# Trials of a minibinder against a DksA/TraR zinc finger protein

The target was a zinc finger DksA/TraR C4-type domain-containing protein from the Terrabacteria group.

Target sequence: MSSEENEMLDSQFIEHNKQKLHEEQARLLQDMALFKESLKSEVDIDIEEGDPEIIEREKSATILETLEVKLAAIEHALKITDAGQYGICERCGAEIPRERLEVKPEATLCIKCQADVERMLRRGQSPQRTRWHFPEE

Starting binder: GGRRRRRRRRRRRRLLILKEQYFQLLLHRYGVKYSKELEEAYNKKMNEEIDKVIERAVAEDDDNEEYFYELLVEVIDVGEKFFLSLLKEFQLQQ

This is the structural model for those sequences.
């Protein structure tokens, strides 16, 4: 029938973005491994004076934890994709615009719900992020 | 009070460290040779983003590390996009 109709997400788009997510996952894992190896060598050799060890641990925790949070977001999007829900806001069920997914393939919330979740986090709250359950395994 | 000022200074320091480390990571990820001009352009943009993040993080006067790390992910995402745009700009001028 009409393959040029304005469908936001066809299967080709979903598969393309799934591959982009796998590629970014691999890059993040490589970055984290490389940084951990570099830090291990430096910490083992250099630091015994004053509080430089505390400073080095703070540096390590900041970048590694930031990358881990990003990695977790990508893995979460892959789970949603495997559940057949890619492109659907996990909180309210609205479609996520194609333009948003082109820029941020790991997006699992529409812009409104993303803002709501951010506001709740700023207030120290634990927002409900998803409206469905993932298969256990 | 003093506790809020100390948290602001610590968070700014962590963001500045992240900015520096991520630039090096981007150079490695994309196989780009160090350039002082590239670093200066990247740093100018990232300092603007860090200032915005600090204002957002401090305005609520909370200790939520989860929210803070979400903001850090925003910073590195902006940083990567801007870094890539700088590569195009620098390559077009050669």
């Amino acid at each position: 029938m009409s393959s040029e109709e304005n469908e936001m997400l066809d299967s080709q788009f979903i598969e393309h973005n799934k591959q982009k997510l796998h590629e970014e996952q691999a890059r993040l894992l490589q970055d984290m491994a490389l940084f951990k190896e570099s830090l291990k060598s430096e910490v083992d050799i250099d630091i015994e004076e004053g509080d430089p060890e505390i400073i080095e641990r703070e540096k390590s925790a900041t970048i590694l934890e930031t990358l881990e949070v990003k990695l977790a977001a990508i893995e979460h999007a892959l789970k949603i994709t495997d559940a057949g829900q890619y492109g659907i806001c996990e909180r309210c069920g609205a479609e996520i615009p194609r333009e948003r997914l082109e820029v941020k393939p790991e997006a699992t919330l529409c812009i409104k719900c993303q803002a709501d979740v951010e506001r709740m986090l700023r207030r120290g709250q634990s927002p409900q992020r998803t409206r469905w359950h993932f298969p256990e395994e | 009070g003093g506790r809020r000022r100390r948290r602001r200074r610590r968070r700014r320091r962590r963001l500045l460290i992240l900015k520096e480390q991520y630039f090096q990571l981007l150079l490695h990820r994309y196989g780009v040779k160090y350039s002082k001009e590239l670093e200066e352009a990247y740093n100018k943009k990232m300092n603007e983003e860090i200032d915005k993040v600090i204002e957002r993080a401090v305005a609520e006067d909370d200790d939520n590390e989860e929210y803070f790390y979400e903001l850090l992910v925003e910073v590195i995402d902006v940083g990567e996009k801007f870094f890539l745009s700088l590569l195009k700009e620098f390559q077009l001028q050669q």

All structures and outcomes here were computed, not measured, with each change judged by how a model rated the predicted interface.

## Trial 1

The binder changes p.Val32Ile + p.Glu60Asp + p.Asn64Asp came out behind in the prediction. Asp60 formed a salt bridge with target Arg122, but Asp64 lost the asparagine's hydrogen bond to the backbone of target Leu121, perhaps because a carboxylate cannot act as a donor. Position 32 stayed clear of the target.

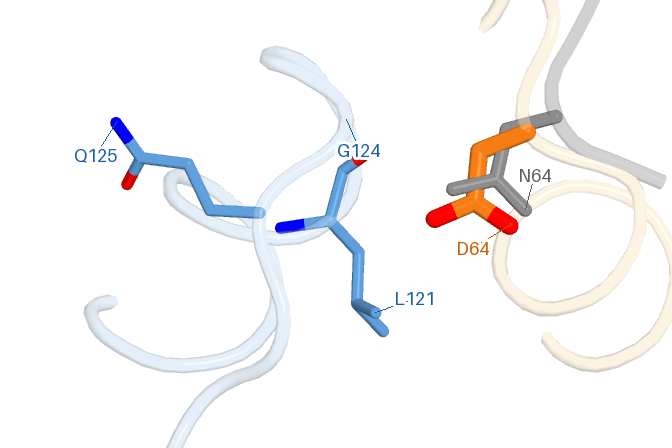
Binder p.Asn64Asp near target Leu121, Gly124 and Gln125, with the old side chain gray, the new one orange and target residues blue. These views use one predicted model apiece and draw its polar contacts as dashes; the text goes by what most predictions agree on, which may be fewer bonds.

## Trial 2

With p.Arg14Ala + p.Leu25Tyr + p.Leu71Glu, the modelled interaction got much weaker. In helix 1, Tyr25 gained a hydrogen bond to target Asp31 and reached Phe35. However, Ala14 gave up the arginine's contact with target Glu58 and hydrogen bond to Thr62, and binder His28 left target Leu34. Glu71 only grazed the target.

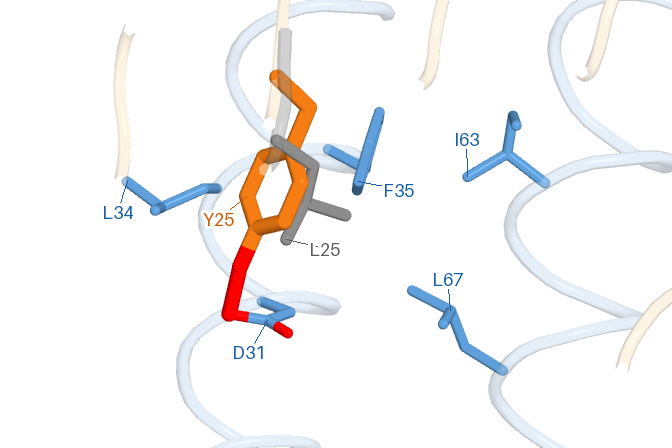
Binder p.Leu25Tyr beside target Asp31, Leu34 and Phe35.

## Trial 3

The combination p.Glu66Trp + p.Glu70Asn + p.Leu72Phe underperformed in silico. In helix 3, Trp66 traded target Leu121 for Val69 and Trp132, Phe72 reached target Ile63, and Asn70 remained peripheral. The binder shifted and lost its hydrogen bond to the Leu121 backbone, suggesting that the larger rings did not fit the original arrangement.

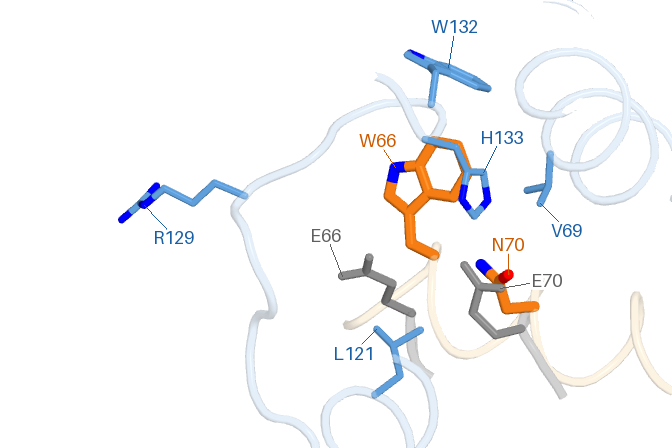
Binder p.Glu66Trp + p.Glu70Asn near target Val69, Leu121 and Trp132.

## Trial 4

The changes p.Leu18Thr + p.Glu66Leu + p.Ile76Asp were expected to hurt badly, and the binder could not be placed reliably. Leu18 had rested against target Thr62, Ile63 and Thr66, Ile76 against Thr66, and Glu66 against target Leu121. Polar replacements for the hydrophobic residues around Thr66 were a plausible cause.

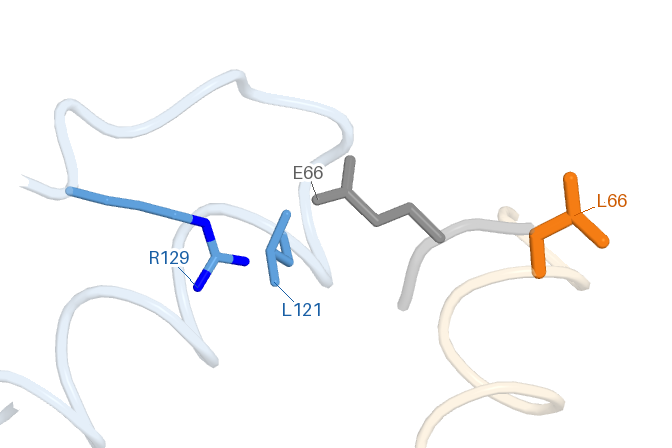
Binder p.Glu66Leu near target Leu121 and Arg129, with the variant laid onto the earlier pose.

## Trial 5

The prediction put p.Arg13Tyr + p.Glu70Asp + p.Val73Ile far behind. Uncharged Tyr13 could not keep the arginine's salt bridge to target Glu58. Ile73 retained target Val69 and Lys70 but lost Thr66, as did neighbouring binder Leu72, so the added bulk may have disturbed the fit. Asp70 hardly met the target.

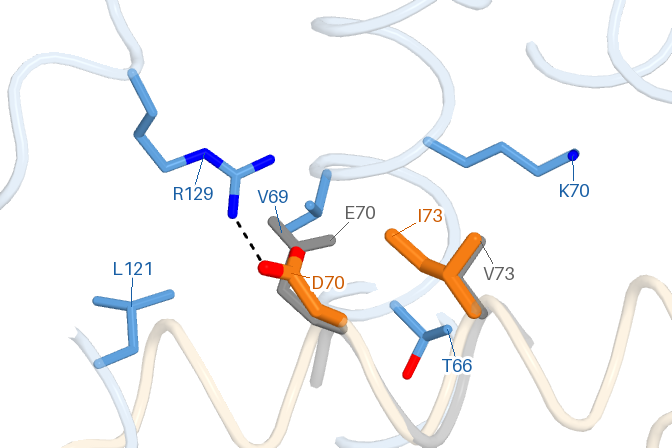
Binder p.Val73Ile + p.Glu70Asp with target Thr66, Val69, Lys70, Leu121 and Arg129.

## Trial 6

A variant carrying p.Arg56Glu + p.Tyr69Phe + p.Lys81Arg underperformed heavily in silico, leaving no dependable model of the complex. Arg56 in helix 2 had paired with target Glu118, so the charge reversal may have introduced repulsion. Tyr69, which lost its hydroxyl, had lain across target Thr62, Glu65 and Thr66, while Lys81 had been marginal.

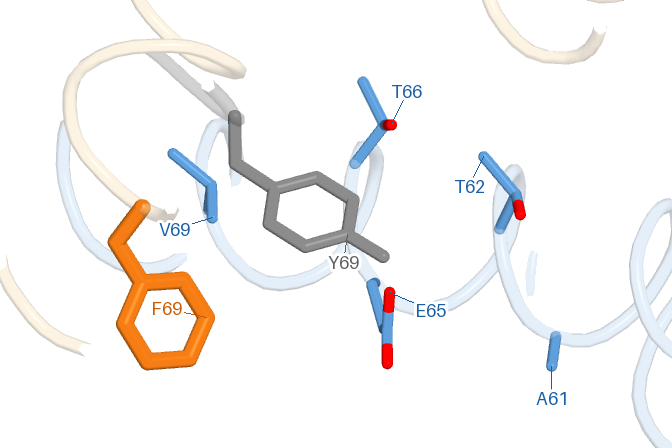
Binder p.Tyr69Phe beside target Thr62, Glu65 and Thr66.

## Trial 7

After p.Gln21Ile + p.Leu25Ala + p.Leu72Arg, the modelled interaction was far weaker and the binder's position uncertain. Gln21 had contacted target Phe35 and Ile63, Leu25 had met Asp31, and Leu72 had met Thr66. Alanine probably left a gap, while arginine brought charge to a spot previously filled by hydrocarbon.

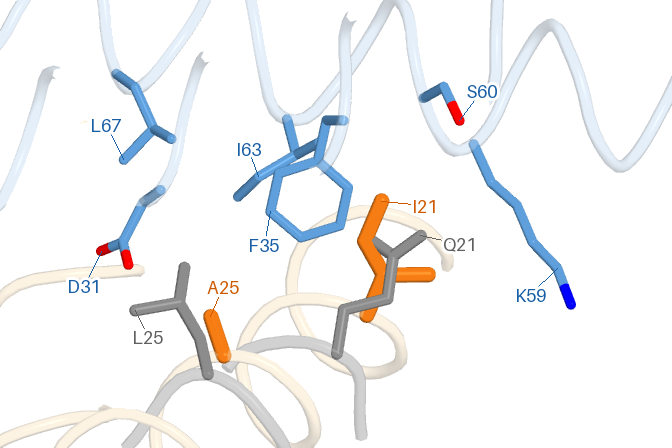
Binder p.Gln21Ile + p.Leu25Ala near target Asp31, Phe35 and Ile63.

## Trial 8

The set p.Tyr67Gln + p.Tyr69Leu + p.Glu70Val was expected to hurt. Gln67 still met target Leu121 and Arg122, and Val70 was peripheral. Leu69 touched target Glu65 and Val69 but no longer Thr62 or Thr66, and binder Val73 lost target Lys70. The smaller side chains may have covered this surface less well than the tyrosines.

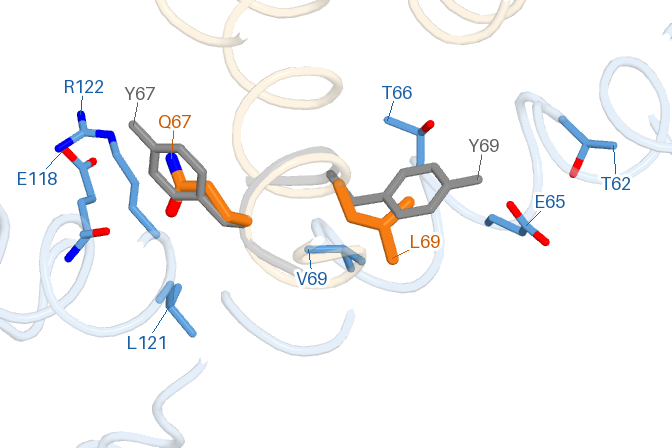
Binder p.Tyr69Leu + p.Tyr67Gln with target Glu65, Val69, Leu121 and Arg122.

## Trial 9

The changes p.Leu18Val + p.Arg29Leu + p.Asp77Tyr came out far behind in the prediction, with no trustworthy placement. They removed the charges that had paired Arg29 with target Glu24 and Asp31, and Asp77 with target Lys70. They also shortened the side chain facing target Ile63, so any of them could have been responsible.

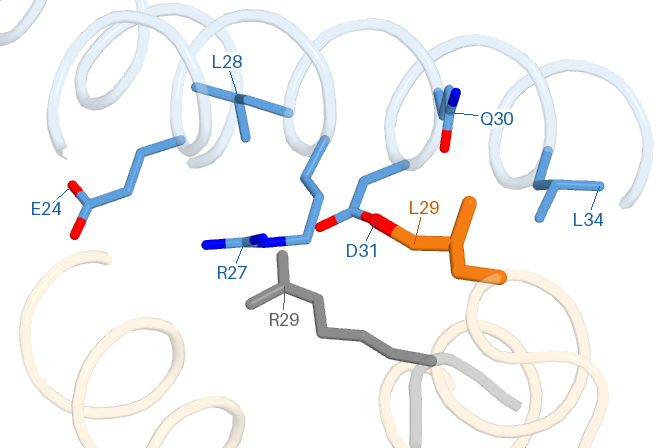
Binder p.Arg29Leu near target Glu24, Arg27 and Asp31.

## Trial 10

With p.Gln21Thr + p.Asp62His + p.Asn64Ser, the modelled interaction got stronger, and this design became the current lead. Thr21 kept target Phe35 and Ile63, while binder Ile17, Tyr22 and Leu25 gained contacts with target Thr62, Ile63 and Phe35, respectively. The compact threonine may have let helix 1 settle closer, although binder Arg29 lost target Glu24.

In the binder's loop, His62 lay against target Arg123 and Gly124, whereas aspartate had only brushed Arg122. Ser64, which can donate a hydrogen bond, preserved the link to the target Leu121 backbone. No change could be credited alone.

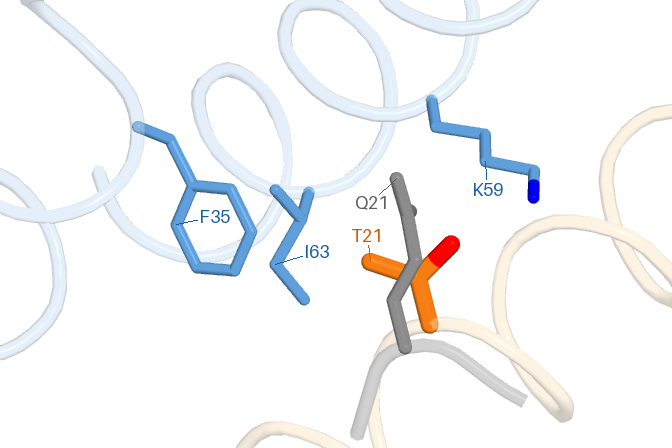
Binder p.Gln21Thr among target Phe35, Lys59 and Ile63.

## Trial 11

Against the current lead, p.Leu25Met + p.Arg29Phe + p.Tyr69Trp fell far behind in the prediction and yielded no reliable complex. Phe29 could not form the salt bridge to target Asp31. The other changes reshaped side chains that had fitted target Asp31 and Phe35 (Leu25) or Glu65 and Val69 (Tyr69).

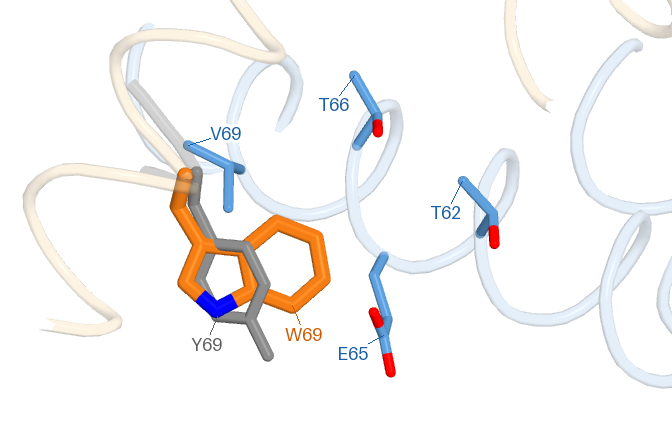
Binder p.Tyr69Trp near target Glu65 and Val69, with the variant laid onto the earlier pose.

## Trial 12

The changes p.Ile17Val + p.Arg29Lys + p.Val73Leu were expected to hurt greatly, despite their conservative chemistry. Lys29 kept the salt bridge to target Asp31, but shorter Val17 held only target Lys59, losing Glu58 and Thr62. Leu73 swapped target Val69 for Thr66, and binder Arg13 lost its salt bridge to target Glu58. Exact shape appeared to matter here.

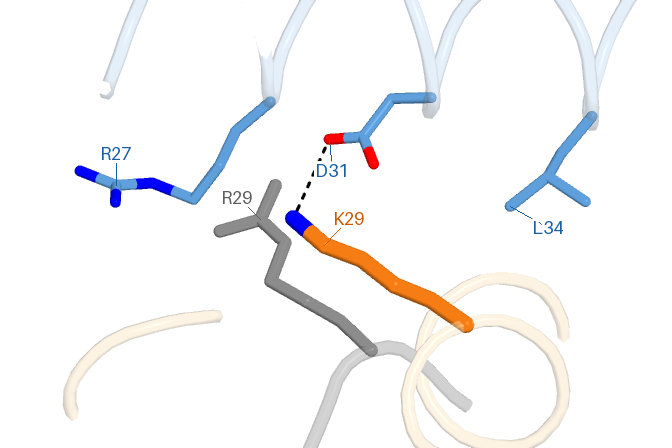
Binder p.Arg29Lys beside target Arg27, Asp31 and Leu34.

## Trial 13

The variant p.Thr21Gln + p.Lys45Pro + p.Glu66Asp underperformed by a wide margin in silico. The restored Gln21 hydrogen-bonded to the target Lys59 backbone but lost Phe35. Shorter Asp66 barely reached target Leu121 and lost the glutamate's salt bridge to Arg129. Pro45 lay away from the target, though it may have strained helix 2.

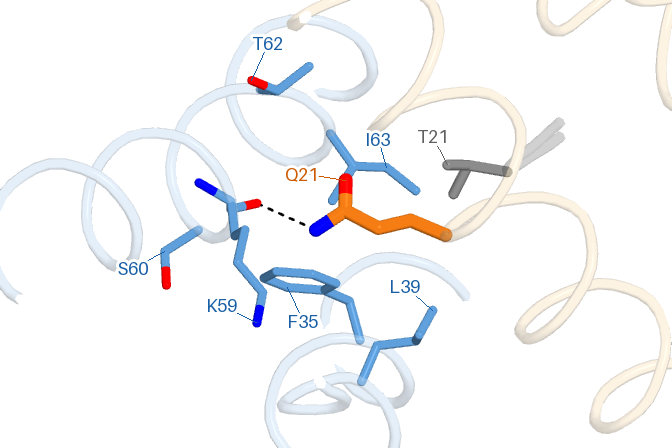
Binder p.Thr21Gln near target Phe35, Lys59 and Ile63.

## Trial 14

The modelled interaction got weaker with p.Thr21Phe + p.Leu25His + p.Glu66Pro. Phe21 extended to target Lys59 and Ser60, and His25 hydrogen-bonded to target Asp31. Yet binder Arg13, Ile17 and Leu18 lost target Glu58, Thr62 and Thr66, respectively, as though the rings had nudged helix 1. Pro66 also gave up target Arg129 and most contact with Leu121.

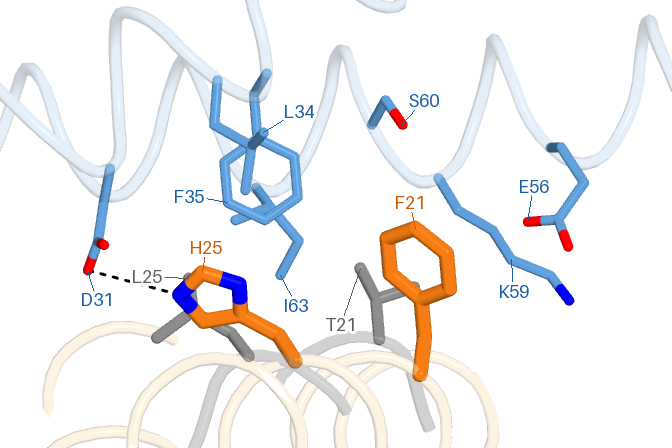
Binder p.Thr21Phe + p.Leu25His with target Asp31, Phe35, Lys59 and Ser60.

## Trial 15

The combination p.Glu48Pro + p.Glu70Met + p.Leu72Met outperformed the current lead in silico and replaced it. Glu70 had formed a salt bridge with target Arg129 but also sat near the like charge of Glu118. Neutral Met70 lay against Glu118 instead, plausibly relieving repulsion. Met72 touched target Thr66 more lightly than leucine had, and Pro48 made no steady contact, so the contacts suggested no benefit from either.

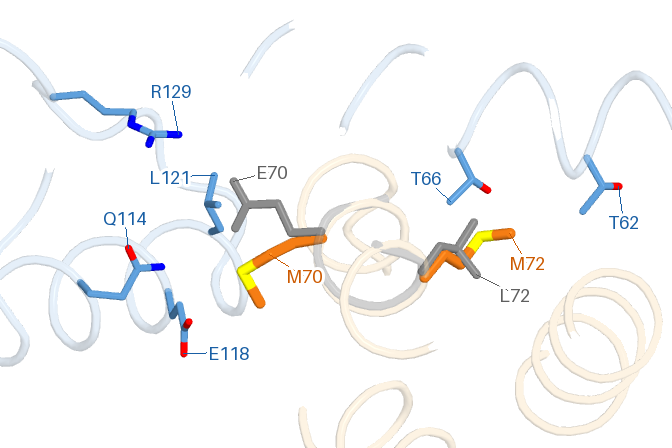
Binder p.Glu70Met + p.Leu72Met near target Thr62, Thr66, Glu118 and Arg129.

## Trial 16

The prediction placed p.Ile17Phe + p.Arg29Glu + p.Tyr67Phe far behind the current lead. The binder docked differently: Glu29 paired with target Arg100 and Lys104, Phe17 moved to the stretch from target Thr130 to Trp132, and Phe67 had no steady partner. Repulsion between Glu29 and target Asp31 may have disfavored the earlier arrangement.

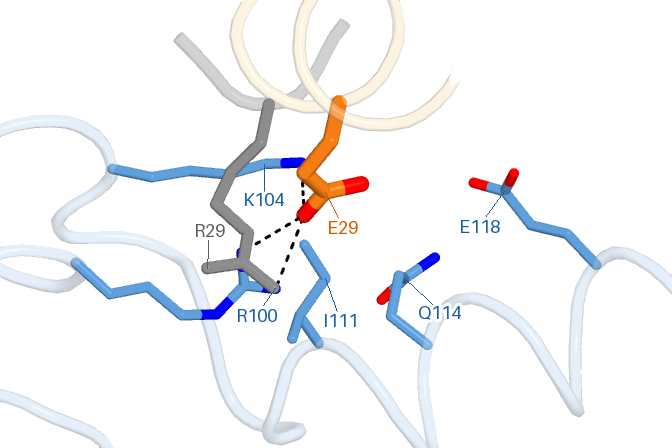
Binder p.Arg29Glu near target Arg100, Lys104 and Ile111, with the old binder laid onto the new pose.

## Trial 17

The changes p.Tyr22Leu + p.Leu25Ile + p.Glu60Ile came out about level in the prediction and were not kept. Ile25 preserved contact with target Asp31 and Phe35, but Leu22 lost target Ile63, Ile60 lost Arg122, and binder Leu18 lost its usual partners. Gains elsewhere, including a renewed salt bridge from binder Arg29 to target Glu24, may have compensated.

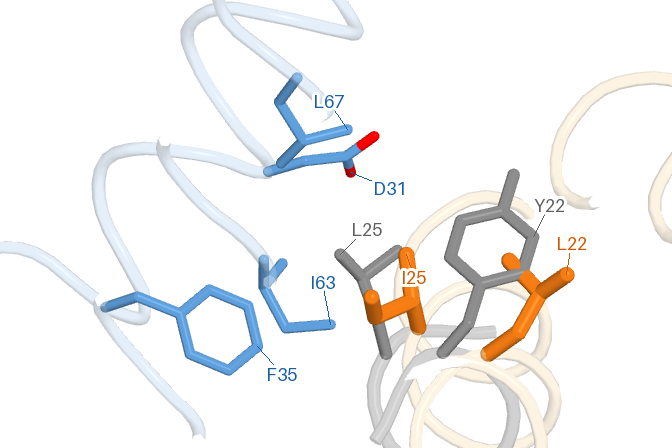
Binder p.Leu25Ile + p.Tyr22Leu beside target Asp31, Phe35 and Ile63.

## The final design and what the predictions favor

The best design came from trial 15 and carried p.Gln21Thr + p.Glu48Pro + p.Asp62His + p.Asn64Ser + p.Glu70Met + p.Leu72Met. It came out far ahead of the start in the prediction, with a confidently modelled interface.

Final binder: GGRRRRRRRRRRRRLLILKETYFQLLLHRYGVKYSKELEEAYNKKMNPEIDKVIERAVAEDHDSEEYFYMLMVEVIDVGEKFFLSLLKEFQLQQ

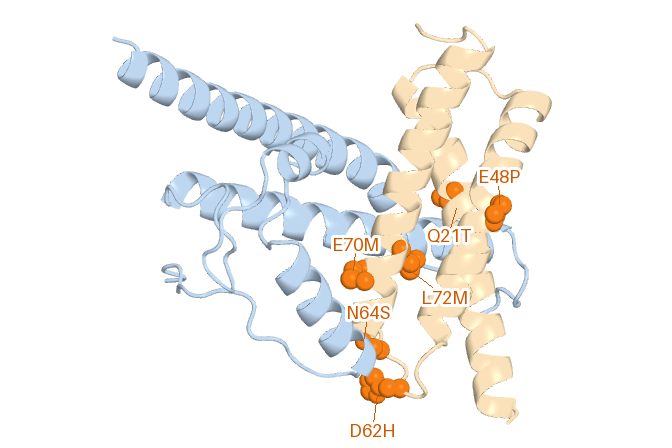
The final complex, with the target pale blue, the binder pale orange and side chains that differ from the start as orange spheres.

Because changes came in groups, each preference below was an inference. Along binder helix 1, the predictions favored aliphatic Ile17 and Leu18 against the target helix from Glu58 to Thr66, compact Thr21 against target Phe35 and Ile63, and leucine or isoleucine at position 25. Arg13 and Arg29 flanked this patch, pairing with target Glu58 and Asp31.

In the binder's loop, the predictions favored His62 against target Arg123 and a neutral hydrogen-bond donor at position 64 for the Leu121 backbone. In helix 3, they favored Glu66 and Tyr67 around target Leu121, uncharged Met70 beside target Glu118, and Tyr69, Val73 and Ile76 along the target stretch from Glu65 to Lys70, with Asp77 countering that lysine.

The changes to avoid, on these predictions, were removing the flanking arginines, putting charge at binder positions 72 or 76, shrinking positions 17 or 18, and adding bulk at 21, 25 or 73. A new contact seldom seemed to pay when neighbouring ones were lost.